# Shaping a nanobody against a PTS EIIA domain

The target is a PTS EIIA type-2 domain-containing protein from Pseudomonadota, possibly shown here as a single domain of a longer chain.

Target sequence: MPLRDILSPARVALHLPAPDKNGLLQSMGNLLATGNPGLDPAAVFQGLTDRERLGSTGIGGGVAIPHARLPGLPQATGALALLAQPLEYQAIDRRPVQLVFALLVPEEATTGHLQLLALLARRFSNPVARERMLQAKTPPELYNALVEESP

The binder is a 126-residue nanobody, numbered sequentially rather than by an antibody scheme.

Starting sequence: QVQLQESGGGLVQAGGSLRLSCAASGNTISFAIMGWYRQAPGKERELVASIAPDGRTAYADSVKGRFTISRDNAKNTVYLQMNSLKPEDTAVYYCAADVFGRPKNPGLPRSYVDYWGQGTQVTVSS

This is the structural model for those sequences.
Amino acid sequence: MPLRDILSPARVALHLPAPDKNGLLQSMGNLLATGNPGLDPAAVFQGLTDRERLGSTGIGGGVAIPHARLPGLPQATGALALLAQPLEYQAIDRRPVQLVFALLVPEEATTGHLQLLALLARRFSNPVARERMLQAKTPPELYNALVEESP
Amino acid sequence: QVQLQESGGGLVQAGGSLRLSCAASGNTISFAIMGWYRQAPGKERELVASIAPDGRTAYADSVKGRFTISRDNAKNTVYLQMNSLKPEDTAVYYCAADVFGRPKNPGLPRSYVDYWGQGTQVTVSS
Repeated sequence: MPLRDILSPARVALHLPAPDKNGLLQSMGNLLATGNPGLDPAAVFQGLTDRERLGSTGIGGGVAIPHARLPGLPQATGALALLAQPLEYQAIDRRPVQLVFALLVPEEATTGHLQLLALLARRFSNPVARERMLQAKTPPELYNALVEESP
Repeated sequence: QVQLQESGGGLVQAGGSLRLSCAASGNTISFAIMGWYRQAPGKERELVASIAPDGRTAYADSVKGRFTISRDNAKNTVYLQMNSLKPEDTAVYYCAADVFGRPKNPGLPRSYVDYWGQGTQVTVSS
């Protein structure tokens, strides 16, 4: 499943203000619902928050991948944000987070969904791709920095 | 991909101890709720213990006070210390991982296990 199938440019944000983790997850819920009239932002926020209570989704290197299974979701959906300021996120390396990719998947896990989460984690672990995303000046630049393959 | 490799199984006399290890690999394992299931001959696979990334644990009633689950996030390894072993603890023990988690239920339900290990035999003789 290519990243372009789950992320549209309309769900990419730069300079996203986030006063705390709950505020970030609420904003990502709103962003995920953009262009998805069947998604309730409050239900998305609750799903992301419930998953985050199990343990932080901050993977280190200034990156978080909040994610959740959502009942009734027909297909995987993503949103990407570069935060206005780094945010304390209780990440595994204890560093603040500035790049966030929120991922929703259907209730029924598939191998494709596991591979998608692994692909995201791998892409964000690439320092060249991560730096390109951090330097993005526009939402299309941020989008392309994630979805384009590194040489 | 996530891969789970168990070790530490074997034969032990009743009252004895064993320590199981599960070495996990993969770049999503840091998200995982990890746990141990066991399957005795002729029985269904049952949850023994689970541990969340933040260290919260849960245990089956049959092992509380005797077994301790722990994790070393730096090594991506989960341990099951089994003390005061009884013949009824005889089973194949499986490492399990739930990378996605359930939104409202922080345990490790079988239907949500994303990855299984191959299993290690524990045999407790009287």

The site lies between two helical stretches of the target, one carrying Asp50, Arg51 and Leu54, the other His113, Leu114 and Leu117. Strands contribute His67, Arg69 and Val105, and loops add Ile59, Ile65 and Glu107. All structures and binding outcomes here are computed, not measured. Each trial makes replacements in the parent, the best design so far.

## Trial 1: p.Ala52Leu/p.Asp114Ser

Binder Ala52, in CDR2, grazes target Leu54, while Asp114, in CDR3, forms a salt bridge with target Arg69 and packs against target Leu114. The predicted outcome is better engagement, and this variant becomes the parent.

Leu52 still only grazes the target, and Ser114 keeps the packing without the bridge. Binder Gly101 gains a backbone hydrogen bond to target Arg69, and binder Arg102 pairs with target Glu107. These new CDR3 contacts may compensate, though neither replacement can be credited alone.

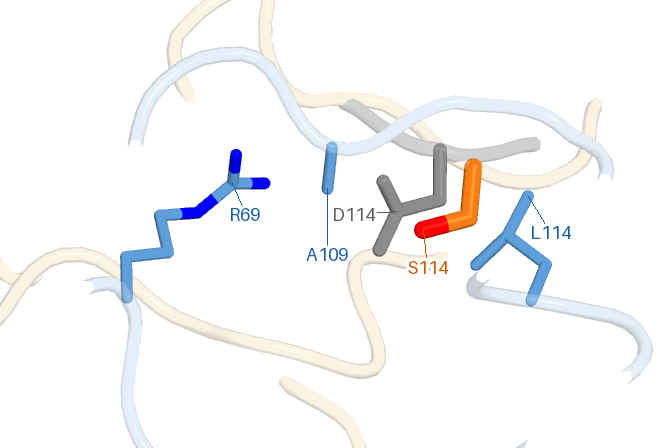
Binder p.Asp114Ser beside target Arg69, Ala109 and Leu114, with the old side chain gray, the new one orange and target residues blue. Only one of the repeated predictions is pictured each time, with dashes for its possible hydrogen bonds; a bond that most other predictions lack is treated as absent in the text.

## Trial 2: p.Gly101Glu/p.Tyr115Asn

In CDR3, Gly101 makes the backbone hydrogen bond to target Arg69, and Tyr115 brushes target Leu114. The sequence with both replacements is predicted to bind far more loosely, so the parent stays.

No reliable pose emerges. Glutamate may crowd a place suited to glycine, or asparagine may be too polar beside leucine.

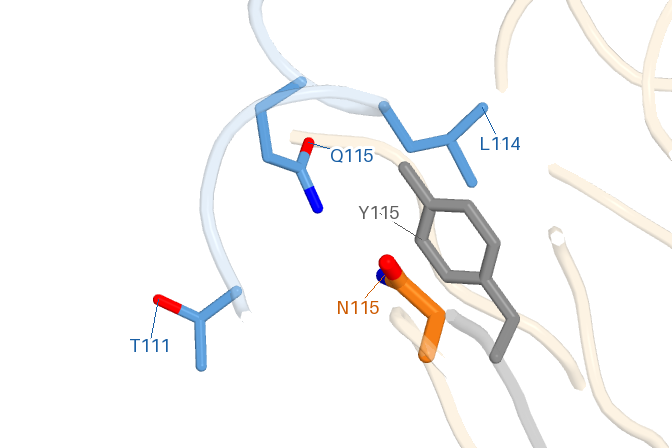
Binder p.Tyr115Asn with target Thr111, Leu114 and Gln115.

## Trial 3: p.Arg56Asp/p.Asp98Gln

Binder Arg56, in CDR2, hydrogen-bonds to the backbone of target Arg53, and Asp98, in CDR3, lies just within reach of target Arg69. Computed binding drops sharply, and the pair is discarded.

The variant cannot be placed with confidence. Aspartate cannot donate the hydrogen bond that arginine does, and glutamine removes a negative charge near Arg69. Either could matter.

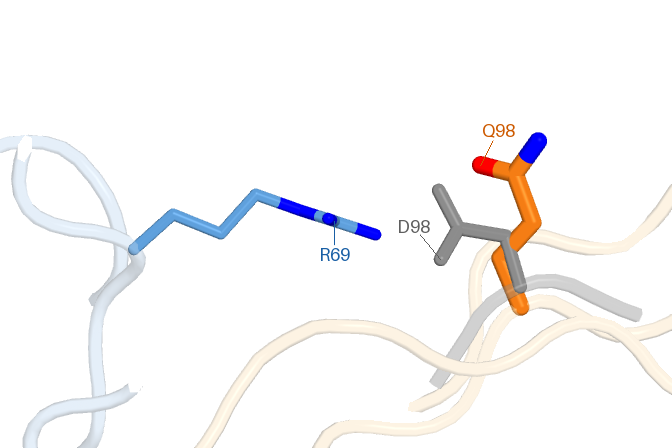
Binder p.Asp98Gln near target Arg69, with the variant laid onto the parent's pose.

## Trial 4: p.Thr28Phe/p.Asp54Leu

Thr28, in CDR1, rests on target Leu117, and binder Asp54, in CDR2, skims target Arg53 and Leu54. Binding is predicted to weaken relative to the parent, which is kept.

Phe28 reaches target Ile59, Ile65, His67 and Leu117, while the new leucine remains peripheral. However, binder Phe31 leaves Leu117, and the hydrogen bonds from binder Arg56 and Gly101 disappear. The added ring may displace its neighbors rather than add to their grip.

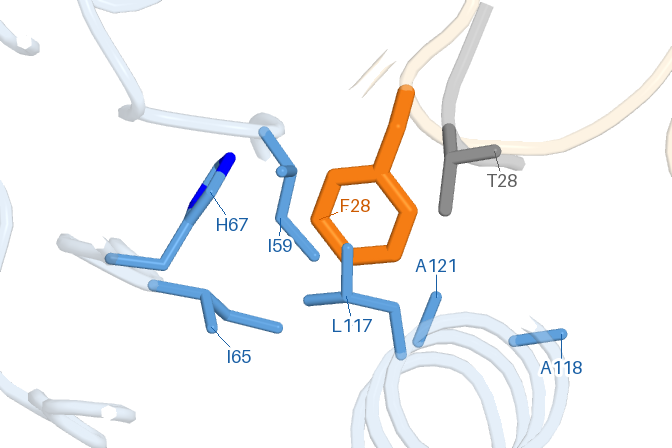
Binder p.Thr28Phe with target Ile59, Ile65, His67, Leu117, Ala118 and Ala121.

## Trial 5: p.Leu52Met/p.Arg102Asp

Binder Leu52 lightly touches target Leu54, and Arg102, in CDR3, forms the salt bridge with target Glu107. The modelled result is a loss of engagement, and neither replacement is retained.

Met52 packs more fully against Leu54, but Asp102 gives up the bridge and only grazes that same leucine. Reversing the charge opposite a glutamate is the likelier cost.

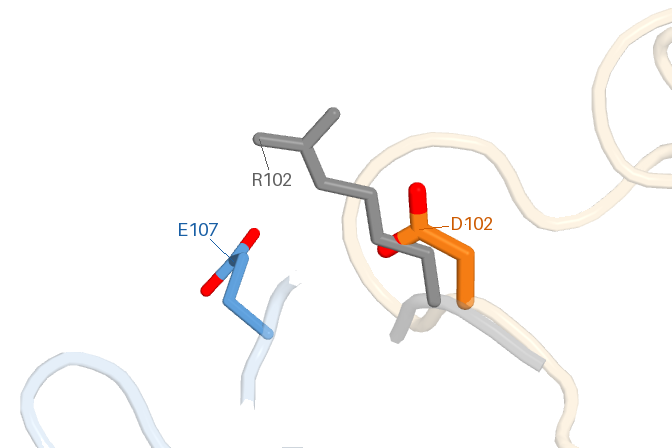
Binder p.Arg102Asp with target Glu107.

## Trial 6: p.Ser114Tyr

Binder Ser114 packs against target Leu114. The tyrosine variant is predicted to bind more loosely, so serine stays.

Tyr114 touches the same leucine, but binder Phe100 loses target Ala109 and the Arg102 salt bridge breaks. This single replacement suggests that a bulky ring here shifts the rest of CDR3.

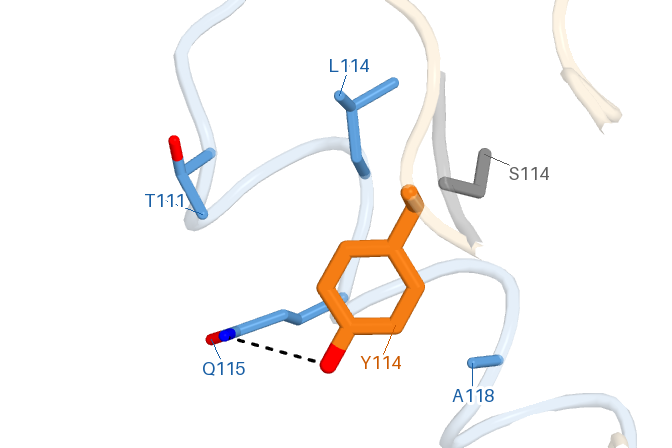
Binder p.Ser114Tyr with target Thr111, Leu114, Gln115 and Ala118, with the parent laid onto the new pose.

## Trial 7: p.Thr28Ile/p.Val99Leu

Binder Thr28 contacts target Leu117, and Val99, in CDR3, makes a backbone hydrogen bond to target His67. Computed binding is essentially unchanged, and the parent stands.

Ile28 moves onto target Leu114 and Ala118. Leu99 packs against Leu114 and Leu117 and adds a backbone bond to target Arg51. Meanwhile binder Phe31 loses His67 and Leu117, and Phe100 loses its own bond to Arg51, so the contacts seem merely to change hands.

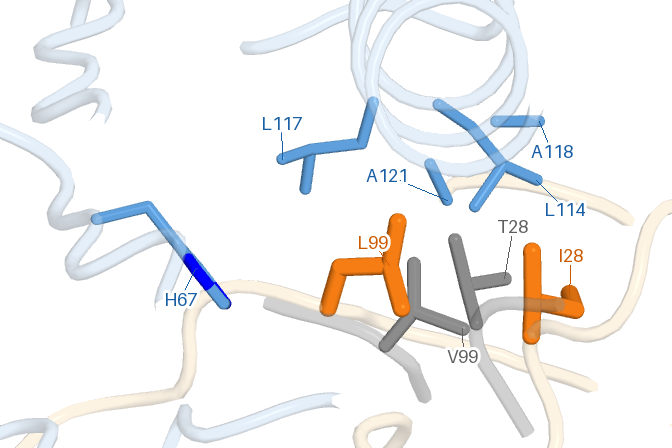
Binder p.Thr28Ile/p.Val99Leu with target His67, Leu114, Leu117, Ala118 and Ala121.

## Trial 8: p.Ser30Asp/p.Leu52Asn

Ser30, in CDR1, lies against target Ile92, and binder Leu52 sits at the edge of target Leu54. Binding is predicted to be much weaker than the parent's, and both replacements are dropped.

There is no dependable pose to inspect. Each replacement puts a more polar group beside an aliphatic side chain, which may cost hydration without offering a partner.

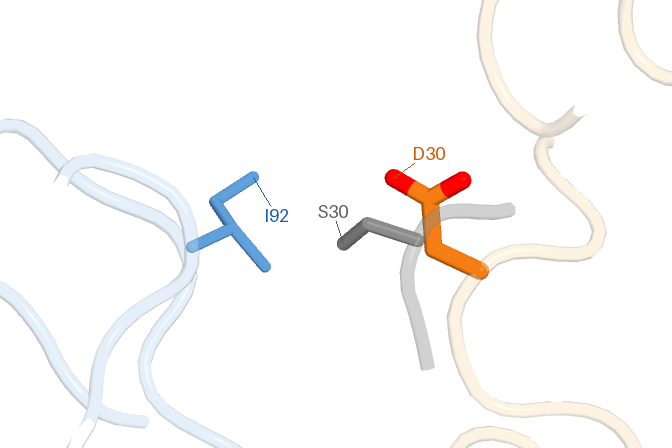
Binder p.Ser30Asp with target Ile92.

## Trial 9: p.Phe100Met/p.Ser114Pro

Binder Phe100 sits among target Val105, Ala109, His113, Leu114 and Leu117, with its backbone bonded to Arg51. Binder Ser114 also touches Leu114. The predicted outcome is a large loss of engagement, leaving the parent in place.

The complex has no convincing arrangement. Flexible methionine may fill the pocket less well than a flat ring, and proline may distort the base of CDR3; the effects cannot be separated.

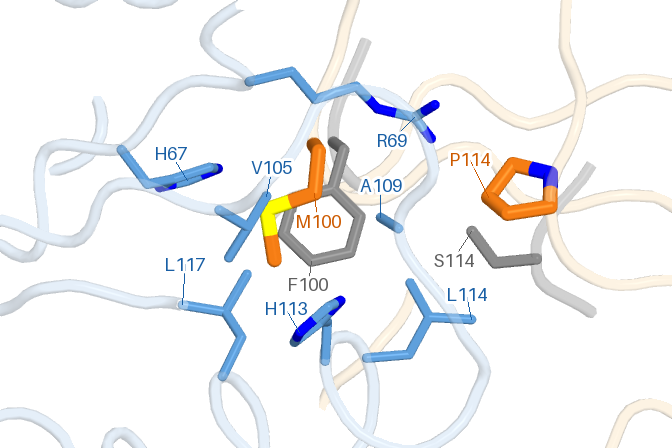
Binder p.Phe100Met/p.Ser114Pro with target His67, Arg69, Val105, Ala109, His113, Leu114 and Leu117.

## Trial 10: p.Tyr112Asn

Tyr112, in CDR3, makes only glancing contact with target Arg69 and Glu107. The asparagine variant is predicted to bind more tightly and becomes the parent.

Asn112 has no persistent target contact. Binder Thr28 regains target Ala118, while the backbone bonds of binder Val99 and Gly101 are lost. The gain belongs to this one replacement, but the contacts do not explain it.

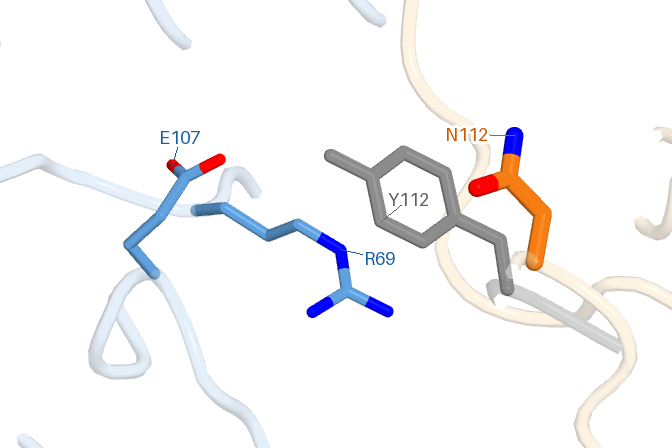
Binder p.Tyr112Asn with target Arg69 and Glu107.

## Trial 11: p.Ser30Asn/p.Pro53Leu

Binder Ser30 now just brushes target Ile59 and Ile92, and Pro53, in CDR2, packs against target Leu54. Computed binding increases, and both replacements are carried forward.

Asn30 grazes target Arg51 and Ile92, and Leu53 rests on target Gly55. Binder Ile29 settles onto target Ile59 and Leu117 as Thr28 withdraws, and binder Pro103 gains target Leu54. Better hydrophobic packing across the loops may account for the pair's effect.

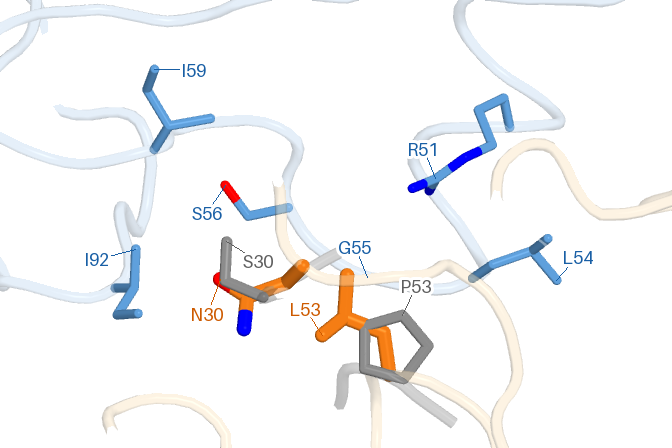
Binder p.Ser30Asn/p.Pro53Leu with target Arg51, Leu54, Gly55, Ser56, Ile59 and Ile92.

## Trial 12: p.Gly107Glu/p.Tyr115Val

In CDR3, Gly107 has no lasting contact with the target, and Tyr115 packs against target Leu114. Binding is predicted to improve over the parent, and this variant takes its place.

The new glutamate also stays clear of the target, while Val115 keeps the packing. Binder Val2 and Phe31 close onto Leu114 as Phe100 leaves it, and binder Ser114 gains a backbone bond to target Thr111. A compact valine may let the helix approach more closely, although an indirect effect of the glutamate remains possible.

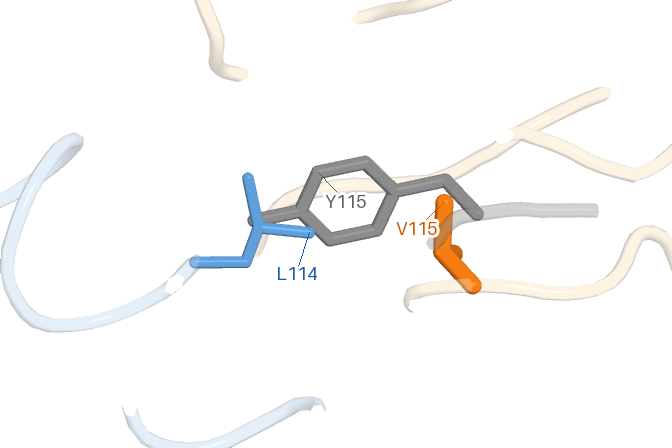
Binder p.Tyr115Val with target Leu114.

## Trial 13: p.Phe31Trp/p.Arg56Trp

Phe31, in CDR1, packs against target Leu114, and binder Arg56 now barely reaches target Leu54. The modelled outcome is much poorer engagement, so the parent is retained.

Trp31 keeps the leucine contact, and Trp56 finds no stable partner. Binder Gly101, which has recovered its bond to target Arg69 in the parent, loses it, and binder Pro103 leaves target Arg51. The extra bulk may unseat CDR3 indirectly.

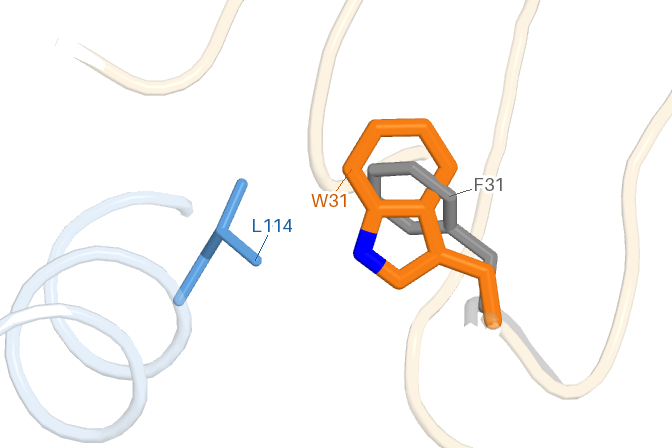
Binder p.Phe31Trp with target Leu114.

## Trial 14: p.Leu53Ala/p.Phe100Tyr

Binder Leu53 now lies on target Leu54, and Phe100 is enclosed by target His67, Arg69, Val105, Ala109, His113 and Leu117. This sequence is predicted to bind far more loosely and is set aside.

Ala53 still touches Leu54. Tyr100 keeps most of the pocket and hydrogen-bonds to the His113 backbone, but loses Ala109, while binder Phe31 leaves target Leu114. The new bond may not repay burying a hydroxyl, and alanine offers less packing surface.

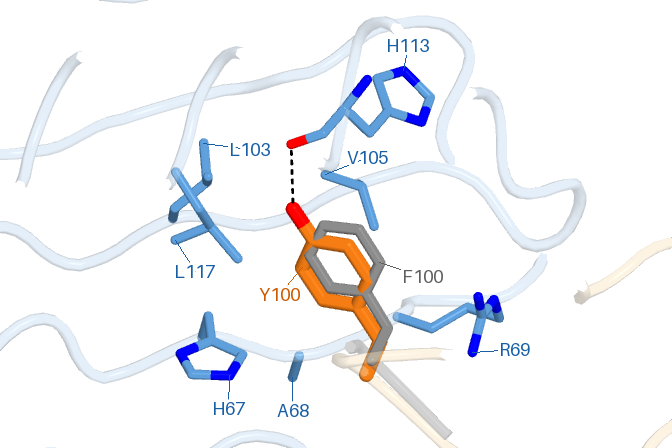
Binder p.Phe100Tyr with target His67, Ala68, Arg69, Leu103, Val105, His113 and Leu117.

## Trial 15: p.Asn30Tyr/p.Gly101Ala

Binder Asn30 and Gly101 make backbone hydrogen bonds to target Arg51 and Arg69, respectively. Computed binding falls steeply, and the parent stays.

Tyr30 keeps its bond and adds packing on target Ile92, but Ala101 loses steady contact. Binder Phe100 leaves target Ala109, and Pro103 leaves Arg51. Even a methyl group at 101 may disturb the loop, though the tyrosine could share the blame.

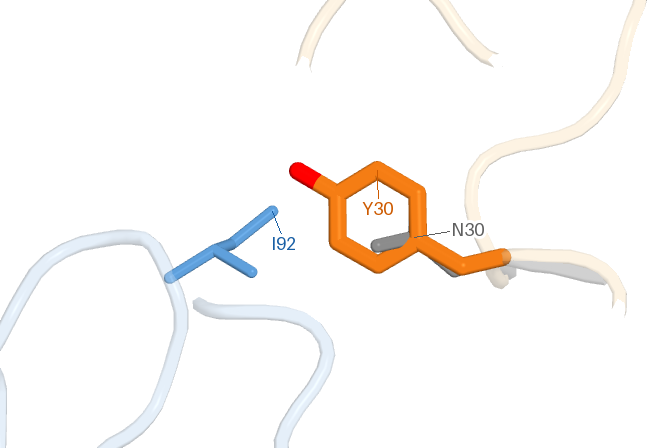
Binder p.Asn30Tyr with target Ile92.

## Trial 16: p.Gly101Asp

Binder Gly101 holds target Arg69 through its backbone. With aspartate, binding is predicted to weaken relative to the parent, so glycine remains.

Asp101 only skims target Arg51, Leu54 and Arg69, forming no salt bridge. The backbone bond disappears, and binder Phe100 and Pro103 lose the same contacts as in trial 15. Together with the glutamate and alanine variants, this suggests that the loop needs glycine's small size or backbone freedom.

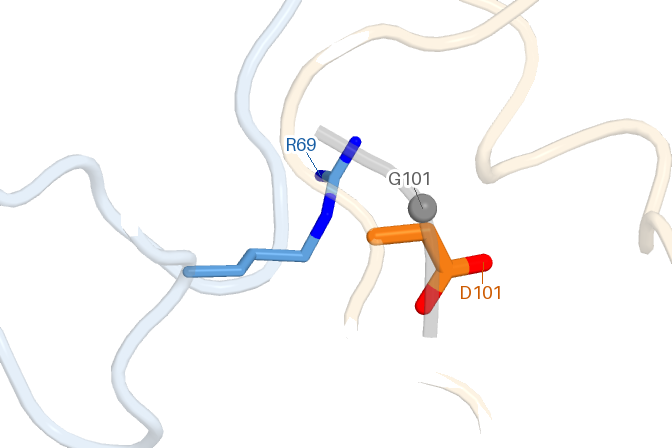
Binder p.Gly101Asp with target Arg69.

## The best design

The best design comes from trial 12 and carries p.Ser30Asn/p.Ala52Leu/p.Pro53Leu/p.Gly107Glu/p.Tyr112Asn/p.Asp114Ser/p.Tyr115Val. It is predicted to bind far better than the start, with a confidently modelled interface.

Final sequence: QVQLQESGGGLVQAGGSLRLSCAASGNTINFAIMGWYRQAPGKERELVASILLDGRTAYADSVKGRFTISRDNAKNTVYLQMNSLKPEDTAVYYCAADVFGRPKNPELPRSNVSVWGQGTQVTVSS

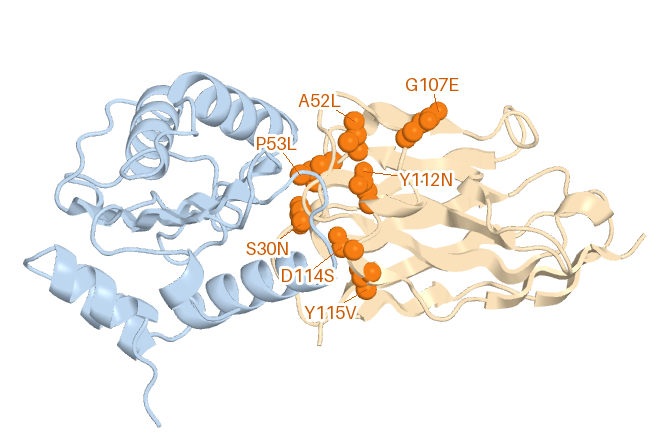
The final complex, with the target pale blue, the binder pale orange and side chains that differ from the start as orange spheres.

## What this target wants

The predictions favor phenylalanine at binder position 100, in the pocket lined by target His67, Val105, His113 and Leu117, followed by glycine at 101. Moderate hydrophobic side chains surround this anchor: binder Ile29 covers target Ile59, Leu117 and Ala121; Val2, Phe31, Val99 and Val115 gather around target Leu114; and Leu52, Leu53 and Pro103 cover target Leu54.

Complementary charges complete the model, pairing binder Asp98 with target Arg69, Arg102 with target Glu107, and Lys104 with target Asp50, although Arg102 also sits near the like-charged Arg69. Serine is preferred at binder 114 and asparagine over tyrosine at 112.

The predictions most clearly disfavor aspartate at binder 101 and tyrosine at 114, each tested alone. Paired replacements also caution against larger rings at 28, 30, 31 and 56, asparagine at 52 or 115, charge reversal at 56 or 102, and replacing Phe100. An added contact is worth little when it disturbs the seating of CDR3.